Biochemist: The target is a DUF4214 domain-containing protein from Cellvibrio: MPDSSGHPAQHQPKLLPVVRRVIQQLDALFIDCAGTSEAPWLADTYRYWLAGGRTGPSGLRHYVQALGAQLSTPEPRATFMQQAERVLIHLQSGYAN

The starting antibody Fv, numbered sequentially along each chain, is: VH: QVQLVQSGAEVKKPGSSVKVSCKASGGDIDVFSLSWVRQAPGQGLEWMGWIYAMSEITNYAQKFQGRVIITADESSNTAYMELNSLKSEDTAVYYCAKEADTKPQPGQKSTNVYFDIWGQGTMVTVSS VL: DIVLTQTPLSLPVSLGDQASISCRSSQSLLDSNGNTVLHWYLQKPGQSPKLLIYKVSNRFSGVPDRFSGSGSGTDFTLKISRVEAEDLGVYFCSQSLNYNSITFGAGTKLELK

Structural biologist: Every structure and binding outcome here comes from prediction rather than measurement.

Biochemist: Could you assess whether VH M54Y makes this a better or a worse binder?

Structural biologist: A far worse binder, by prediction. VH M54, in CDR-H2, lies against target R20, I23 and Y46 and makes a backbone hydrogen bond with Q24. With tyrosine, no reliable binding arrangement emerges. A rigid ring may not fit where flexible methionine does.

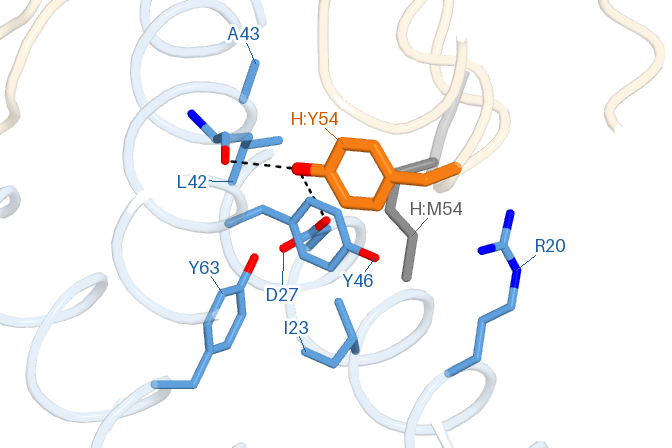
VH M54Y, with the old side chain gray, the new one orange, and target residues including R20, I23 and Y46 blue. In every panel, a dashed line is a polar contact in that particular model; the text follows the consensus of the predictions, so the two can differ.

Biochemist: Is binding diminished in the VH G107D variant?

Structural biologist: No, predicted binding is about the same. This CDR-H3 glycine only grazes target W41 and Q70, and aspartate just brushes Q70, so little is gained or lost. The starting design remains the baseline.

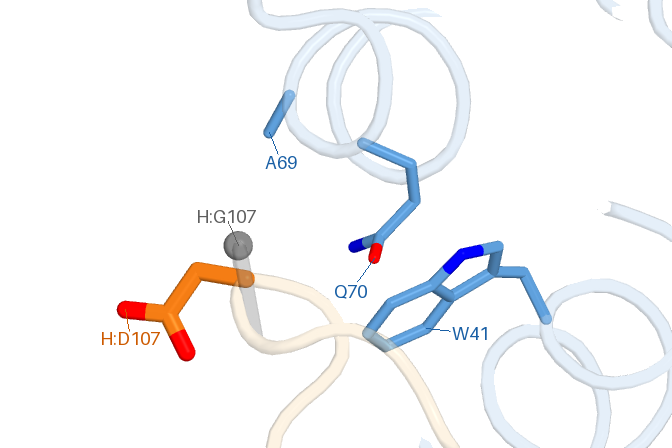
VH G107D beside target W41, A69 and Q70.

Biochemist: I'm worried VH Y52N might wreck binding. Should I be?

Structural biologist: No, it seems to leave modelled binding alone. The CDR-H2 tyrosine rests on target L42 and A43, which asparagine scarcely reaches. VH S55 also loses its hydrogen bond to target D27, while VH K109 gains contact with target W41. The ring appears dispensable, but the baseline stays.

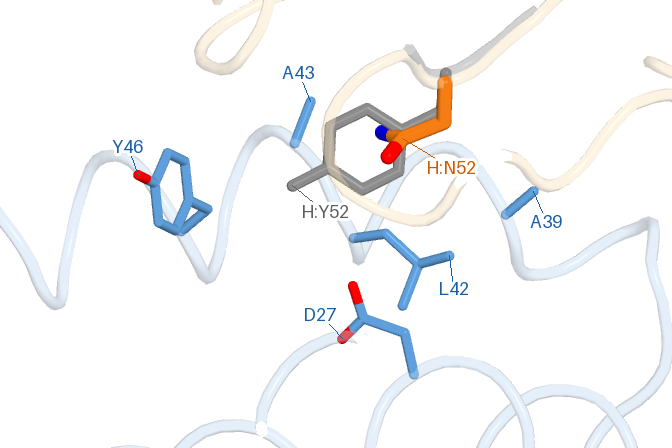
VH Y52N with target D27, L42 and A43.

Biochemist: Rate VH I57F: helps, hurts, or neutral?

Structural biologist: It hurts predicted binding. Isoleucine, in CDR-H2, skims target D27, I31, A39 and L42. Phenylalanine sits more firmly against I31 and L42, and VH K109 picks up target W41. These added contacts don't explain the decline.

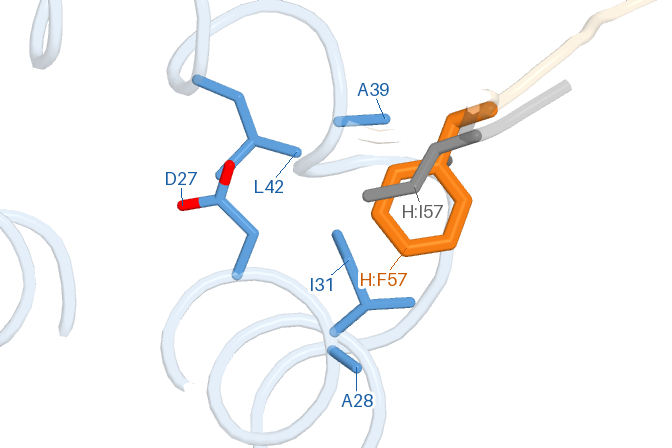
VH I57F with target I31, A39 and L42.

Biochemist: Categorise VH Y52F: affinity-enhancing, affinity-reducing, or affinity-neutral.

Structural biologist: Affinity-neutral in the prediction, so it isn't kept. Without the hydroxyl, the ring still meets target L42 and A43 and adds Y46. VH I57 settles against target L42 and VH K109 against target W41, with no net benefit.

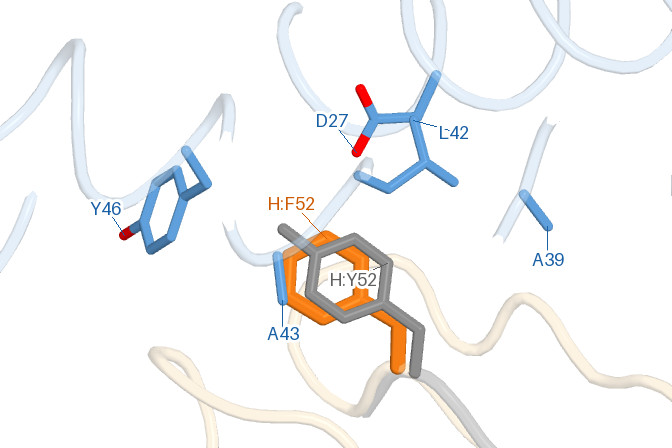
VH Y52F near target L42, A43 and Y46.

Biochemist: Does VH S55A give a better or a worse binder?

Structural biologist: A far worse one, as modelled. This CDR-H2 serine both touches target D27 and hydrogen-bonds to it. Alanine stays in contact but has no hydroxyl to offer the carboxylate, which suggests that a polar group matters here.

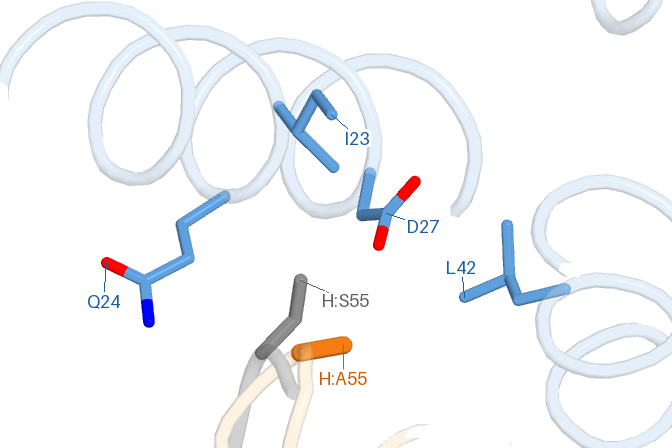
VH S55A beside target Q24 and D27.

Biochemist: Is binding diminished with VH S55T?

Structural biologist: Yes, predicted binding is greatly diminished. Threonine contacts target Q24 and D27 but doesn't reproduce serine's hydrogen bond, perhaps because its extra methyl turns the hydroxyl away. A new salt bridge from VH D28 to target K14 and contact between VH K109 and target W41 don't make up the loss.

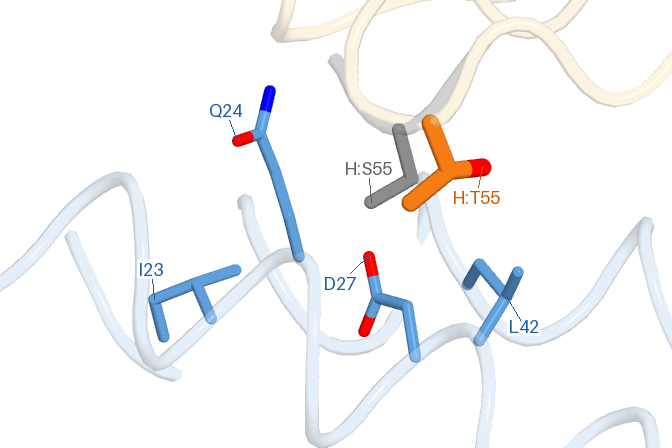
VH S55T with target I23, Q24 and D27.

Biochemist: Should I worry about VH Y52D?

Structural biologist: Yes, binding is predicted to worsen sharply. Where tyrosine lies against target L42 and A43, aspartate yields no trustworthy complex. Since similarly sized asparagine is tolerated, the likely trouble is a negative charge beside a hydrophobic patch and near target D27.

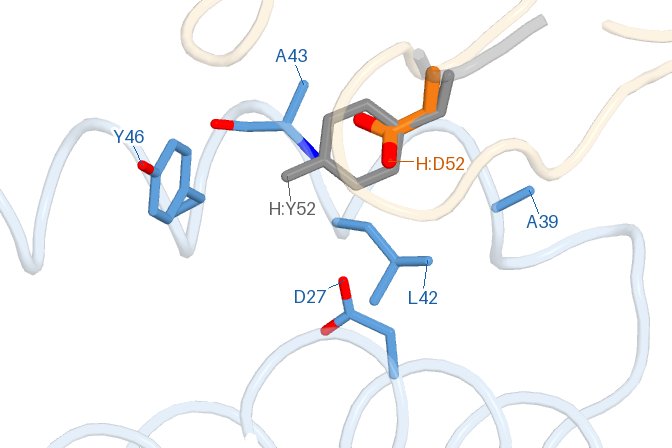
VH Y52D near target D27, L42 and A43.

Biochemist: Does VH S55D help, hurt, or make no difference?

Structural biologist: It hurts in the prediction. Aspartate still touches target D27, but serine's hydrogen bond gives way to neighbouring negative charges, which presumably repel. VH I57 gains contact with target A39 without rescuing the variant.

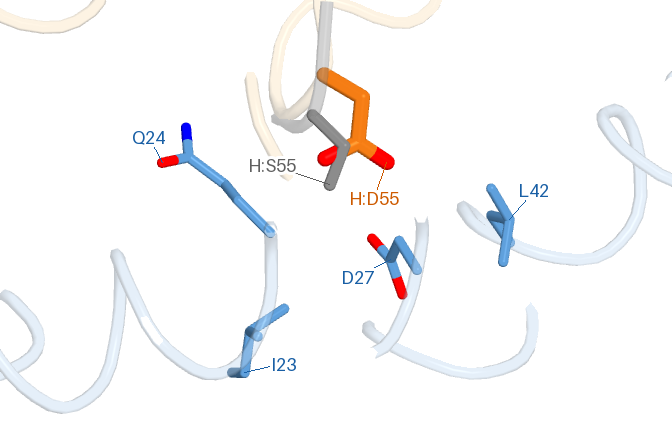
VH S55D with target Q24, D27 and L42.

Biochemist: How would you categorise the effect of VH S55G on affinity?

Structural biologist: Strongly affinity-reducing, as computed. With no side chain, glycine loses the hydrogen bond and nearly all contact with target D27. It may also loosen the loop. The baseline is still the starting design.

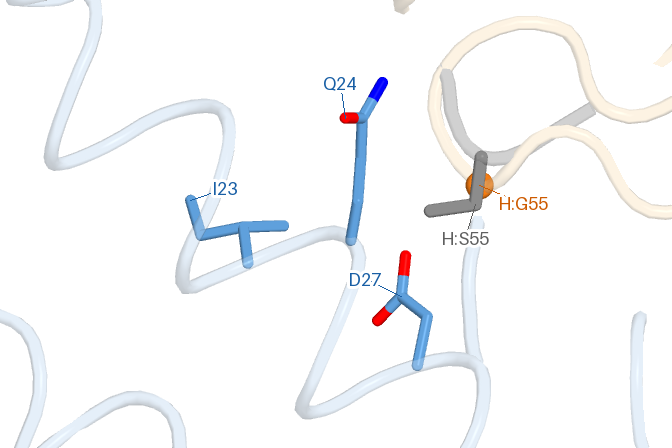
VH S55G beside target I23, Q24 and D27.

Biochemist: Would you judge VH M54V a better or a worse binder?

Structural biologist: A far worse binder is predicted. Valine keeps the backbone hydrogen bond with target Q24 and the contact with Y46, but falls short of R20 and I23. New contacts from VH Y52, I57 and K109 to target Y46, L42 and W41, respectively, don't compensate. Taken with the tyrosine result, this suggests the site needs both reach and flexibility.

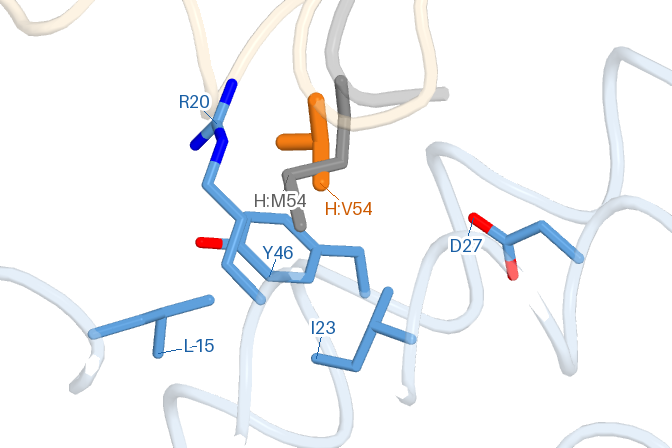
VH M54V among target R20, I23 and Y46.

Biochemist: Is binding diminished in the VH V31T variant?

Structural biologist: No, it is predicted to be enhanced, and this becomes the baseline. Like valine, threonine at this CDR-H1 position lies against target Y46 and R47, with a backbone hydrogen bond to R47. The unchanged contacts don't explain the gain, though a similar shape with more polarity might suit the neighbouring arginine.

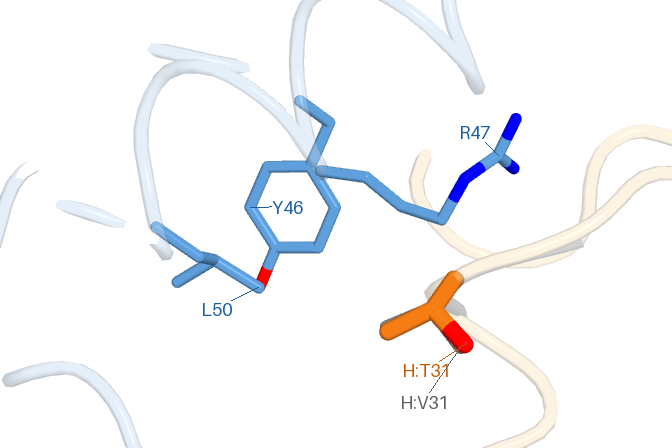
VH V31T with target Y46, R47 and L50.

Biochemist: I'm worried that adding VH Y52V might spoil binding. Should I be?

Structural biologist: No, predicted binding stays level with the new baseline. Valine holds on to target L42 but gives up A43, and the hydrogen bond from VH S55 to target D27 disappears. As with asparagine, that loss is tolerated, so the bond alone probably doesn't explain serine's importance. The baseline keeps tyrosine.

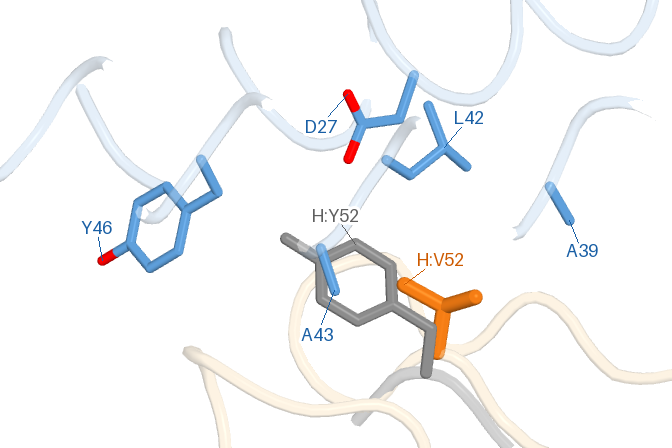
VH Y52V with target D27, L42 and A43.

Biochemist: Rate VH G26T: helpful, harmful, or neutral?

Structural biologist: Neutral, as modelled. This CDR-H1 glycine only brushes target Q10, and threonine finds no lasting partner. Elsewhere, a hydrogen bond from VL N100 to target T36 is lost at no evident cost. The position looks peripheral, and the mutation is left out.

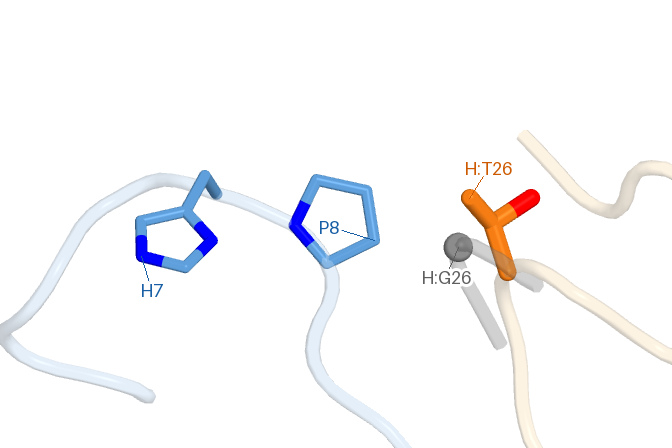
VH G26T with target H7 and P8.

Biochemist: Is VH T102Q affinity-enhancing, affinity-reducing, or affinity-neutral?

Structural biologist: Affinity-enhancing by prediction, so it joins VH V31T in the baseline. The CDR-H3 threonine hydrogen-bonds to target D44, whereas glutamine has backbone hydrogen bonds with both D44 and R47. VH K103 also comes against target Y48, and VH Y52 gains a hydrogen bond to the backbone of target L42. The loop may be seating better overall, enough to outweigh VH D101 now lying close to the like-charged target D44.

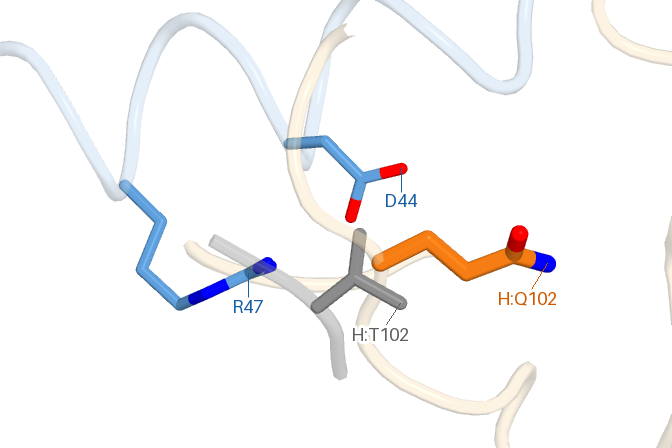
VH T102Q beside target D44 and R47.

Biochemist: Could you assess whether VH Q108R makes a better or a worse binder?

Structural biologist: Neither; predicted binding stays comparable, and the baseline stands. Both residues make a backbone hydrogen bond from CDR-H3 to target W41. That interaction seems indifferent to the swap, and the added charge finds no salt bridge.

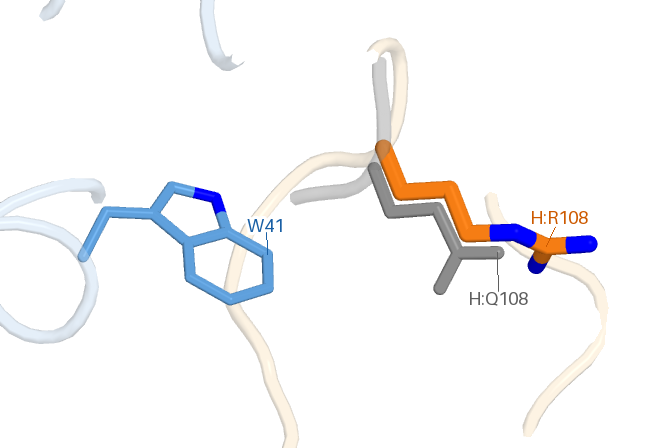
VH Q108R beside target W41.

Biochemist: Is binding diminished with VL Y99D?

Structural biologist: Yes, it is diminished in the prediction. The CDR-L3 tyrosine leans on target S37 and P40, while aspartate makes only glancing contact with T36, S37 and P40. Aromatic rings sit well against proline, and a short, charged side chain probably can't replace that surface.

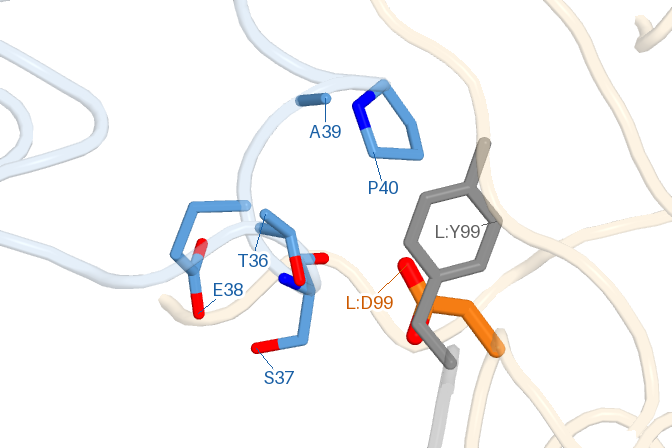
VL Y99D with target T36, S37 and P40.

Biochemist: Should I worry about VH Y52V on the baseline that now carries VH V31T and T102Q?

Structural biologist: No, here it is expected to enhance binding, and it is kept. Valine retains contact with target L42 but loses tyrosine's contact with A43 and its hydrogen bond to the L42 backbone. VH I57 gains contact with target I31, while VH K109 loses its salt bridge to target E38. This time the bond from VH S55 to target D27 survives. The smaller residue may let CDR-H2 settle differently once VH Q102 is present, though the contacts only partly explain the gain.

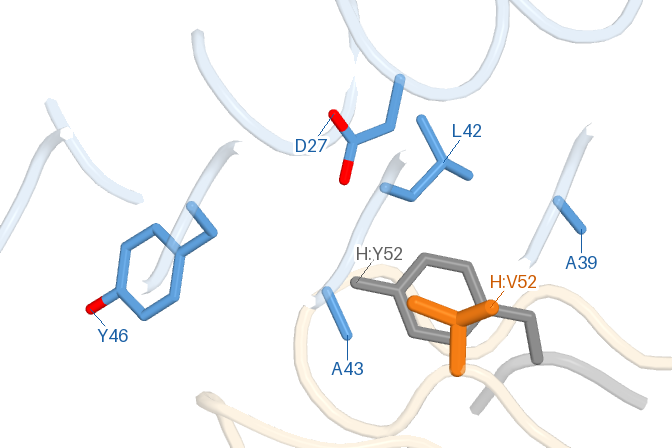
VH Y52V near target D27, L42 and A43.

Biochemist: Which design comes out best overall?

Structural biologist: The one carrying VH V31T, Y52V and T102Q. It is predicted to bind far better than the start, with a confidently modelled interface: VH: QVQLVQSGAEVKKPGSSVKVSCKASGGDIDTFSLSWVRQAPGQGLEWMGWIVAMSEITNYAQKFQGRVIITADESSNTAYMELNSLKSEDTAVYYCAKEADQKPQPGQKSTNVYFDIWGQGTMVTVSS VL: DIVLTQTPLSLPVSLGDQASISCRSSQSLLDSNGNTVLHWYLQKPGQSPKLLIYKVSNRFSGVPDRFSGSGSGTDFTLKISRVEAEDLGVYFCSQSLNYNSITFGAGTKLELK

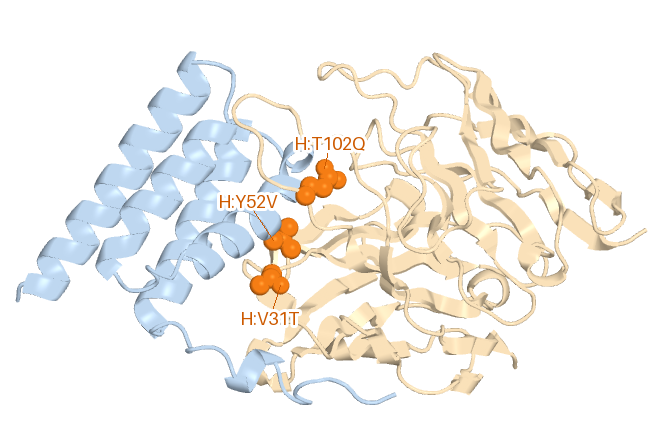
The final complex, with the target pale blue, the binder pale orange, and side chains that differ from the start as orange spheres.

Biochemist: So what does this target want from a binder?

Structural biologist: In CDR-H2, the predictions favor a long, flexible methionine at VH 54, reaching target R20, I23 and Y46, and a small, polar serine at VH 55 beside target D27. They favor an uncharged residue at VH 52 by target L42, with valine pulling ahead only once VH Q102 is present. A neutral mutation can therefore deserve another look after the baseline changes.

They also favor threonine at VH 31 against target Y46 and R47, glutamine at VH 102 by target D44 and R47, and tyrosine at VL 99 over target P40. Salt bridges from VH D30 to target R20 and from VH D101 to target R47 appear in both the starting and final models, though no variant tests them.

The predictions argue against a bulky ring or a short branched residue at VH 54, replacing serine at VH 55 even with threonine, phenylalanine at VH 57, and aspartate at VH 52, VH 55 or VL 99. They favor side chains matched to the local shape and charge over those that merely add contact.